Target: integrase DNA-binding domain-containing protein from Alcanivorax.

Target sequence: MALTSADVRNAEPLKKDYKLRDDKGLYLLVEANGNRTWKFSYRFDGRSKVITLGPCPEVTLAFARQLRDEARELIADGTDPLTRCEKREVFSPSVETFEAVARD

Starting nanobody, numbered sequentially along the chain: EVQLVESGGGLVQPGGSLTLSCAASGFTISDVWSAWYRQAPGKKRELVAGIGISGRTDYMDSVKGRFTISRDNAKNSVYLQMNSLRAEDTAVYYCARFATDPRRGSLRIHWGQGTLVTVSS

Backbone model:
Amino acid sequence: MALTSADVRNAEPLKKDYKLRDDKGLYLLVEANGNRTWKFSYRFDGRSKVITLGPCPEVTLAFARQLRDEARELIADGTDPLTRCEKREVFSPSVETFEAVARD
Amino acid sequence: EVQLVESGGGLVQPGGSLTLSCAASGFTISDVWSAWYRQAPGKKRELVAGIGISGRTDYMDSVKGRFTISRDNAKNSVYLQMNSLRAEDTAVYYCARFATDPRRGSLRIHWGQGTLVTVSS
């Protein structure tokens, strides 16, 4: 059953980390330390992958769902959402953790 | 270098309008998710509006029907049209981009410097 805004608002930390599942691979990870993070679980090229979408509440349920839906459209078209945008960024040591010249 | 430069903030009367602009450089704006956030004094930063790679938009409830986020790919810019402004809209408004970081398996958020909007009679 899909999450409501109230479900997200009322998600309190417990002794152990737990997940609140929305739909279509989106879930909220609620860590015992109080951190709450949107995650999207998917399969690509026969592998299970997870992308961290961002922190709750800064990323809202509605925005997390938009990110999930657009990622799923990329997957359906054969593109891994995790790597799509990185090919176009200019190399910058202050922002980039991967060397652009390693391609080919 | 990734840069986001906001402009268009200012003082406006209740019921007035402003257009915020966010000029992007160092990347293509249509390749990322973009958003406007705001932070009022004493409050946490909150999402106001978002625009996805596909052009889909989303808004916080209190601004629906009054604010419009848009993107101009030719100008490499994102805008926030704010109509029917209210005192509670007073805040510093930030442009943000969400781009993938494959090494961390996450989105990375890059922020602009912010532009002040004051709604006062």
């Amino acid at each position: 059953m899909a999450l409501t805004s109230a479900d997200v608002r009322n998600a309190e930390p417990l002794k152990k980390d737990y997940k609140l599942r929305d739909d279509k691979g989106l879930y909220l990870l609620v860590e015992a330390n109080g951190n709450r993070t949107w995650k999207f679980s998917y399969r690509f090229d026969g592998r299970s992958k997870v992308i961290t979408l961002g922190p709750c509440p800064e990323v809202t349920l509605a925005f997390a769902r938009q990110l999930r839906d657009e990622a799923r459209e990329l997957i359906a078209d054969g593109t891994d959402p995790l790597t799509r945008c990185e090919k176009r960024e200019v190399f910058s040591p202050s922002v980039e953790t991967f060397e652009a010249v390693a391609r080919d | 270098e990734v840069q986001l430069v906001e402009s268009g903030g200012g003082l406006v009367q209740p019921g007035g309008s402003l257009t915020l602009s966010c000029a992007a450089s160092g990347f293509t704006i249509s390749d990322v998710w973009s958003a406007w956030y705001r932070q009022a004094p004493g409050k946490k930063r909150e999402l106001v509006a978002g625009i996805g790679i596909s052009g889909r938009t989303d808004y916080m409830d209190s601004v629906k029907g009054r604010f419009t986020i848009s993107r101009d790919n030719a100008k490499n810019s994102v805008y926030l049209q704010m109509n029917s402004l209210r005192a509670e809209d007073t805040a510093v408004y930030y442009c943000a981009r969400f781009a993938t970081d494959p090494r961390r398996g996450s989105l990375r958020i890059h922020w602009g410097q912010g532009t002040l909007v004051t709604v006062s009679s």

All structures and binding outcomes here were predicted by computation, not measured in an assay.

## Trial 1: position 105

Replacing G with I at position 105, in the binder's CDR3, was predicted to bind far worse than the starting design, which remained the baseline. G105 had made a backbone-to-backbone hydrogen bond with target T52. The variant could not be placed reliably on the target, possibly because such close backbone pairing left little room for a branched side chain.

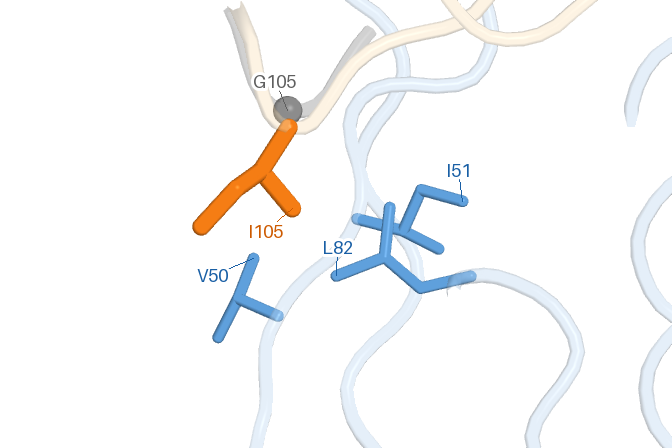
G to I at position 105, with the old side chain in gray, the new one in orange, and target V50, I51 and L82 in blue. Each close-up shows one of several predicted models, with close polar atoms joined by dashes; only those that persist from model to model count as bonds in the text.

## Trial 2: positions 33 and 102

Together, W to N at position 33 (CDR1) and P to I at position 102 (CDR3) were predicted to destabilize the complex greatly. Binder W33 had lain against target L67 and E70 and hydrogen-bonded to E70, while P102 had rested on target E86. No dependable binding geometry emerged. Losing either the broad indole surface or the proline's rigidity could have been responsible.

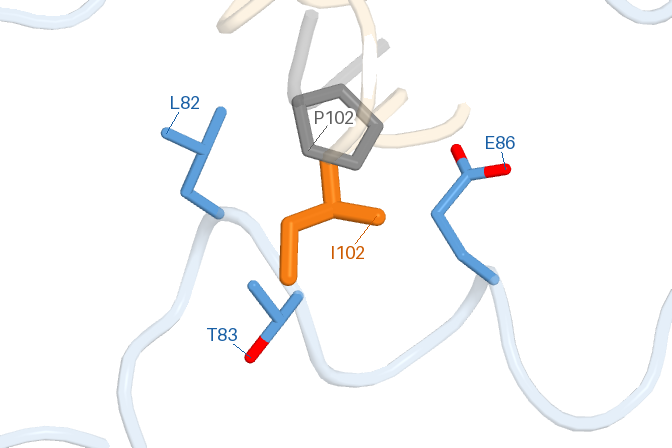
P to I at position 102, overlaid on the earlier pose near target L82, T83 and E86.

## Trial 3: position 102

With P to F at position 102 alone, predicted affinity was far lower. The proline had contacted target E86, but the variant's placement was too uncertain to assign contacts. This position was therefore sensitive on its own, perhaps because proline held CDR3 in shape.

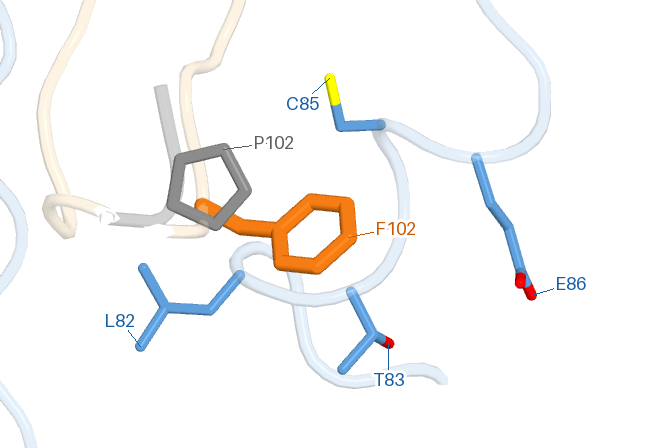
P to F at position 102, beside target L82, T83, C85 and E86.

## Trial 4: positions 33 and 108

A variant with W to F at position 33 and R to W at position 108 (CDR3) was predicted to bind far worse. It yielded no trustworthy model of the complex. Phenylalanine lacks the ring NH available to W33 for hydrogen bonding with target E70, a plausible cost. Binder R108 had made no consistent contact, but a bulky replacement there might also have disturbed the loop.

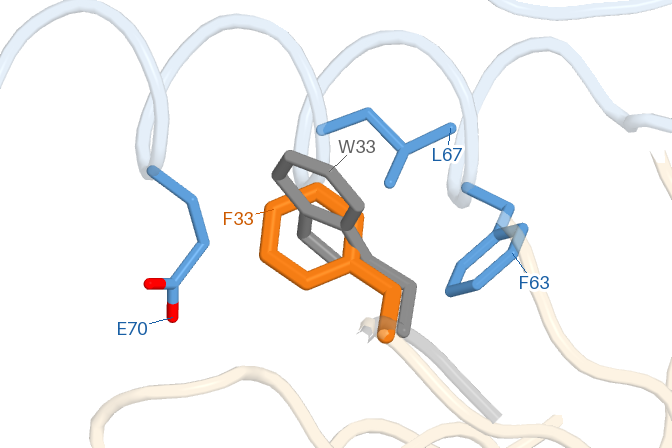
W to F at position 33, with target F63, L67 and E70.

## Trial 5: positions 101 and 106

Predicted affinity fell sharply with D to E at position 101 and S to K at position 106, both in CDR3. D101 had only grazed target L82, while S106 had sat against target T52. Both replacements lengthened a side chain and may have crowded the loop, but the binder's position was too poorly defined to tell.

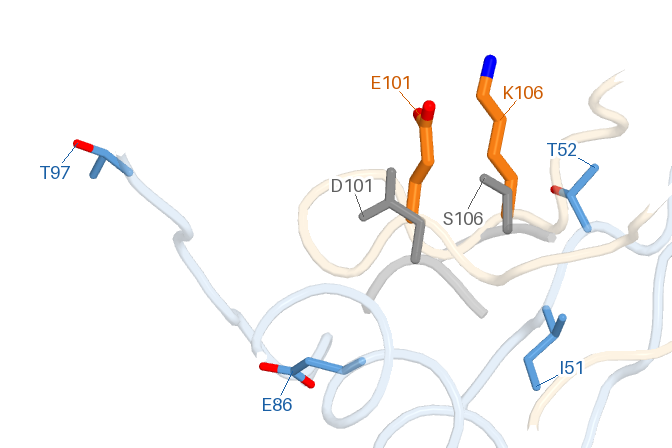
S to K at position 106 and D to E at position 101, with target I51, T52, E86 and T97.

## Trial 6: position 32

The CDR1 replacement V to D at position 32 was predicted to bind far better and became the baseline. V32 had no consistent target contact, and D32 only brushed target C85. Elsewhere, binder L107 gained contact with target I51, and binder T100 lost its hydrogen bond to the backbone of target L82. These changes did not readily explain so large a gain, though a negative charge may have suited the target's nearby R84 and R88.

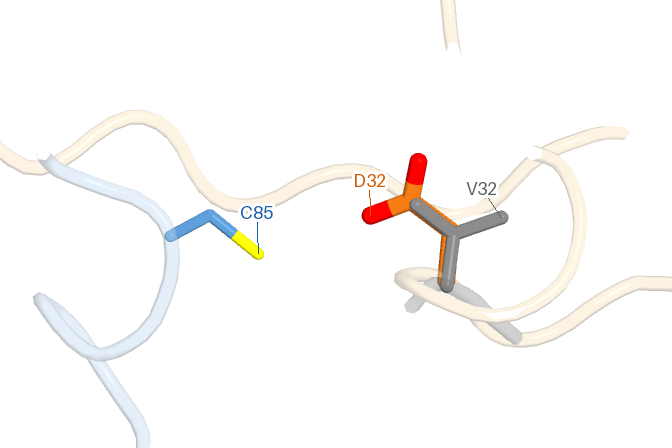
V to D at position 32, next to target C85.

## Trial 7: position 53

In CDR2, I to Y at position 53 gave lower predicted affinity than the D32 baseline. Tyrosine kept the backbone hydrogen bond to target E70 and added contact with target E70, L74 and R84. The extra contact did not account for the result; the ring may simply have fitted awkwardly.

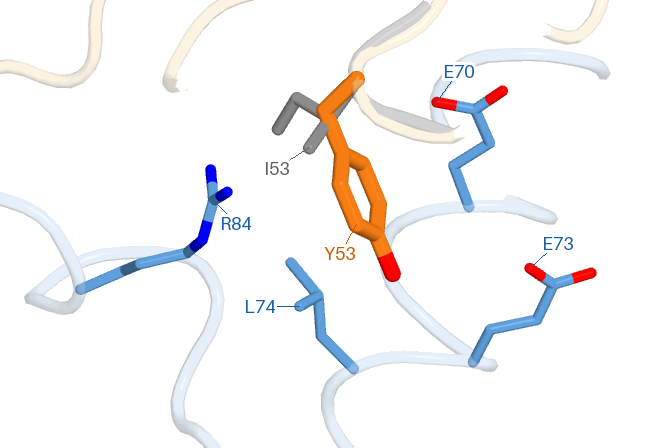
I to Y at position 53, among target E70, E73, L74 and R84.

## Trial 8: position 32

Changing D to I at position 32 was predicted to destabilize the complex greatly, so D32 stayed. Both residues made only glancing contact with target C85, but binder L107 lost its contact with target I51. Isoleucine resembles the original valine, and both fared far worse than aspartate, suggesting a preference for a small acidic side chain over a branched hydrophobic one.

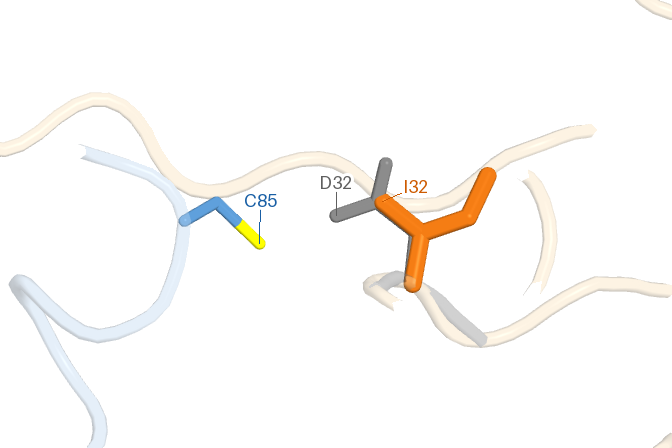
D to I at position 32 near target C85, with the old binder overlaid on the new pose.

## Trial 9: positions 53 and 106

The pair I to L at position 53 and S to A at position 106 was predicted to stabilize the complex, and both entered the baseline. L53 kept the backbone hydrogen bond to target E70, and A106 lay against target T52 as serine had. The binder shifted on the target, so a better overall fit was possible, but the unchanged contacts singled out neither replacement.

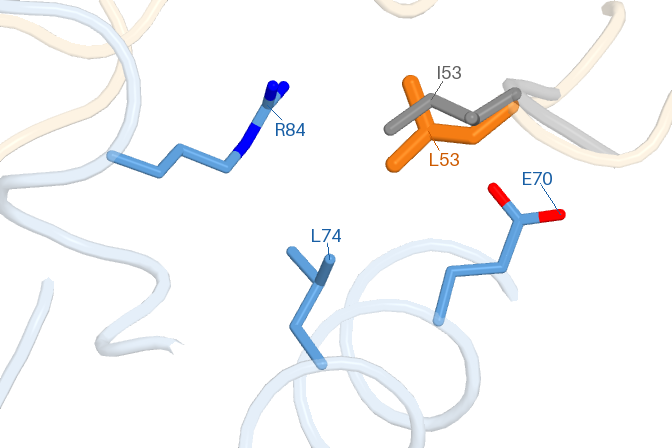
I to L at position 53 near target E70, L74 and R84, with the old binder overlaid on the new pose.

## Trial 10: position 54

Predicted affinity was essentially unchanged by S to T at position 54 (CDR2), and the baseline kept serine. Its hydrogen bond to target E70 gave way to faint contact with target E70 and E73, while binder L53 settled against target R84. Either that bond contributed little or the new contact offset its loss.

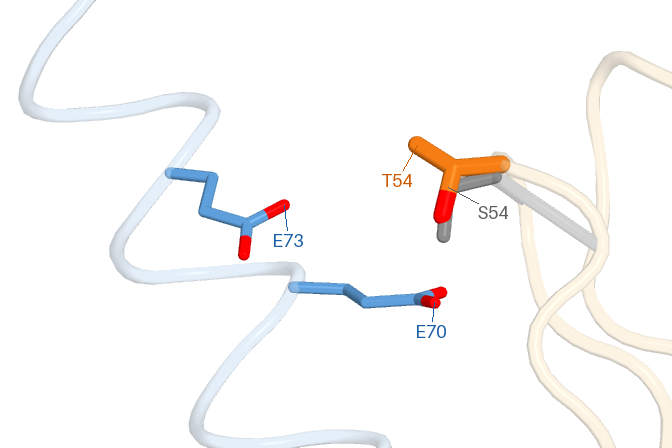
S to T at position 54, beside target E70 and E73.

## Trial 11: position 104

With R to L at position 104 (CDR3), the nanobody was predicted to bind about as well, and the replacement was not kept. Neither side chain engaged the target consistently. Binder D31 lost its salt bridge to target R88, and binder L107 its contact with target I51, suggesting that neither interaction was essential.

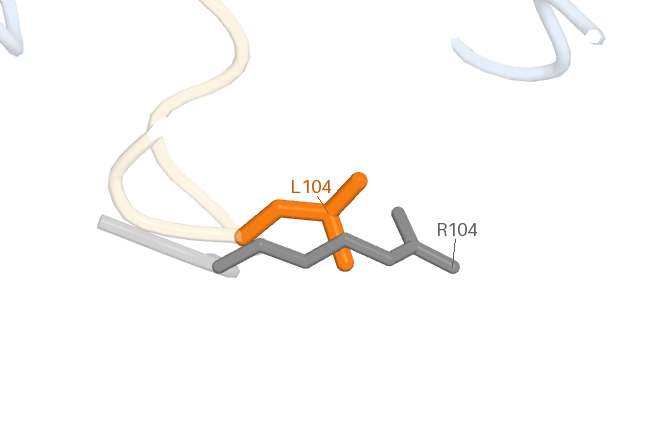
R to L at position 104, with no target residue close enough to draw.

## Trial 12: positions 32, 54, 108 and 109

This trial combined D to Y at position 32, S to T at position 54, R to E at position 108 and I to L at position 109, and was predicted to bind worse. In the baseline, D32 by now formed salt bridges with target R84 and R88. Y32 instead met target C85 and hydrogen-bonded to the backbone of target E86. T54 retained the hydrogen bond to target E70, position 108 traded contact with target E96 for a salt bridge with target K87, and position 109 lost a marginal contact with target P55.

The binder also moved, bringing its W33 and L53 against target C85 and its A99 against target K87, while its F98 left target V59 and its L107 left target I51. Losing the charge at position 32 was a plausible cause, though not isolated here.

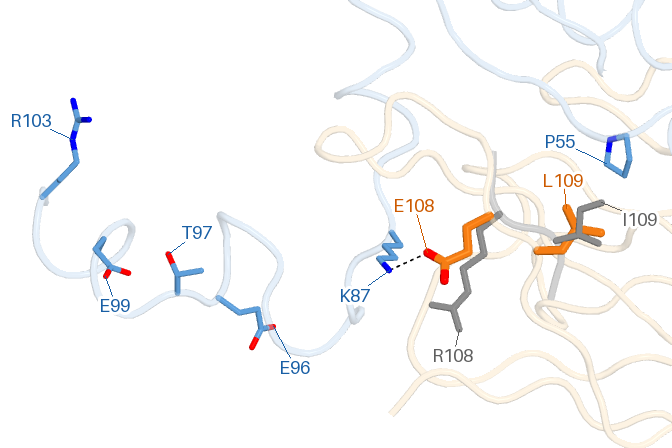
R to E at position 108 and I to L at position 109, with target residues including P55, K87 and E96.

## Trial 13: position 53

Predicted affinity was far lower after L to R at position 53. Arginine preserved the backbone hydrogen bond to target E70 and reached target L74. The binder shifted, its D31 losing the salt bridge to target R88 and its R56 no longer resting against target E70. As with tyrosine, size may have been the difficulty, here compounded by a positive charge near target R84.

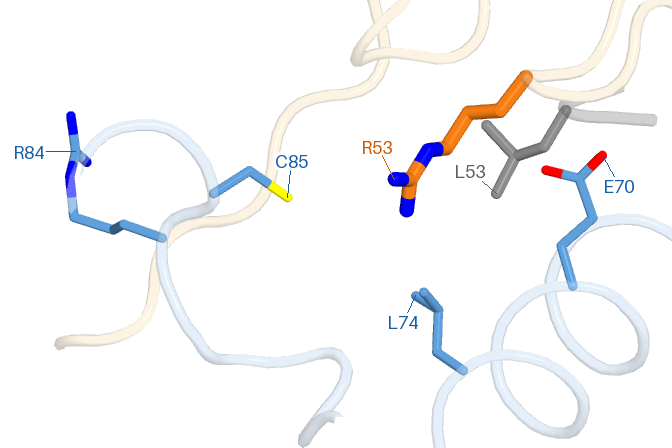
L to R at position 53, with target E70, L74, R84 and C85.

## Trial 14: positions 50, 51, 57 and 100

The replacements G to A at position 50, I to V at position 51 and T to V at position 57 (all CDR2), with T to P at position 100 (CDR3), gave higher predicted affinity. All four joined the baseline.

A50 sat against target F63, which glycine had scarcely reached, and P100 contacted target R84 as well as L82, which threonine had already met. Binder position 51 kept a light touch on target Q66 but lost one on F63, and position 57 no longer brushed Q66. The pose changed, and binder D31 lost its salt bridge to target R88. Closer packing at positions 50 and 100 was a reasonable explanation, but neither was tested alone.

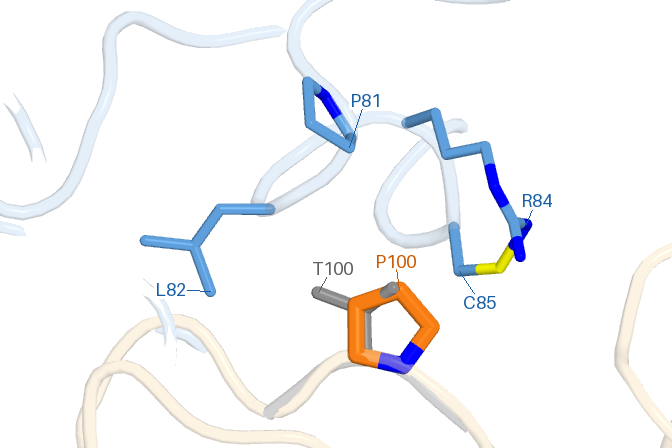
T to P at position 100 near target P81, L82, R84 and C85, with the old binder overlaid on the new pose.

## Trial 15: positions 50 and 106

Restoring two starting residues, A to G at position 50 and A to S at position 106, was predicted to destabilize the complex. Both alanines stayed. G50 made only faint contact with target F63, whereas S106 still lay against target T52. This pointed toward the lost methyl at position 50, although a contribution from position 106 would also have fitted trial 9.

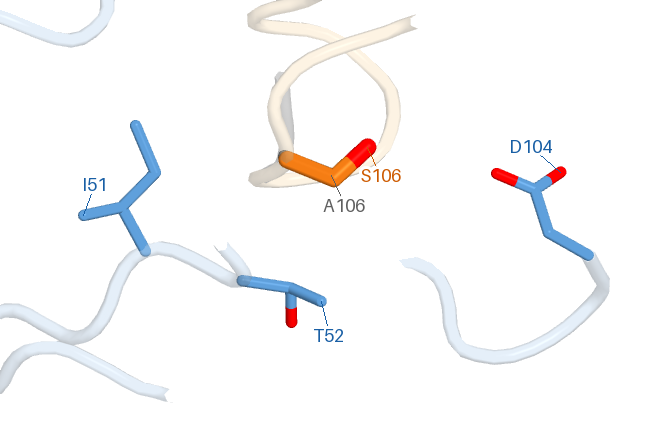
A to S at position 106, with target I51, T52 and D104.

## Trial 16: positions 52, 101, 102 and 107

A variant with G to R at position 52, D to V at position 101, P to Y at position 102 and L to I at position 107 was predicted to bind far worse. In the baseline, binder G52 had skimmed target Q66 and E70, D101 had grazed target L82, and P102 had rested on target L82 and T83. Binder L107 had nestled among target I51, L53 and L67 while pairing its backbone with target T52. No credible bound arrangement was found for the variant. Losing P102 might have sufficed, as in trial 3, but the other replacements could also have contributed.

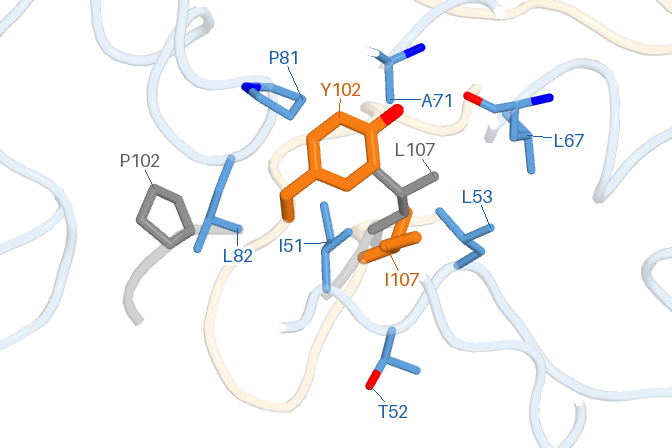
P to Y at position 102 and L to I at position 107, overlaid on the earlier pose near target I51, T52, L53, L67 and L82.

## The resulting design

The best design came from trial 14 and was predicted to bind far better than the start, with a confidently modelled interface. Its new residues were D32, A50, V51, L53, V57, P100 and A106.

Final sequence: EVQLVESGGGLVQPGGSLTLSCAASGFTISDDWSAWYRQAPGKKRELVAAVGLSGRVDYMDSVKGRFTISRDNAKNSVYLQMNSLRAEDTAVYYCARFAPDPRRGALRIHWGQGTLVTVSS

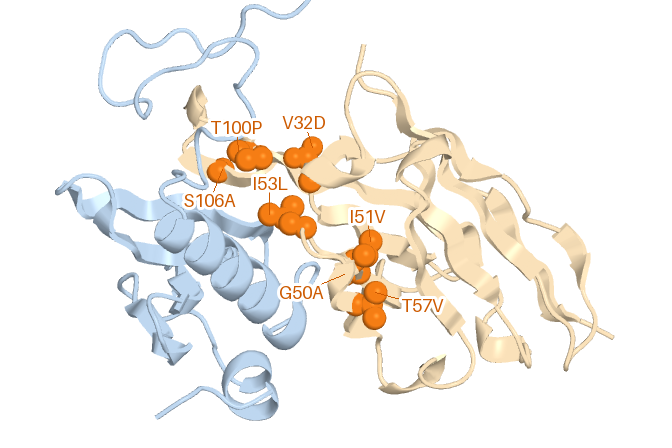
The whole final complex, with the target in pale blue, the binder in pale orange and side chains that differ from the start as orange spheres.

## What the predictions favored

The clearest preference was for aspartate at binder position 32, which ended in a salt bridge with target R84; branched hydrophobic residues fared far worse. Along the target helix containing F63, L67, E70 and L74, the favored binder offered aromatic W33 and F98 and aliphatic L47, A50 and L53. Its W33, S54 and the backbone of L53 hydrogen-bonded to target E70, and its Y37 to the backbone of target E58.

In CDR3, the predictions favored small residues at positions 105 and 106 beside target T52, a hydrophobic L107 between strand and helix, and prolines at positions 100 and 102 against target L82. Support for A50, L53, P100 and A106 came from combined replacements.

The replacements to avoid on single-change evidence were isoleucine at position 32 or 105, tyrosine or arginine at position 53, and phenylalanine at position 102. Every variant lacking W33 or P102 was predicted to bind far worse, although W33 was never replaced alone.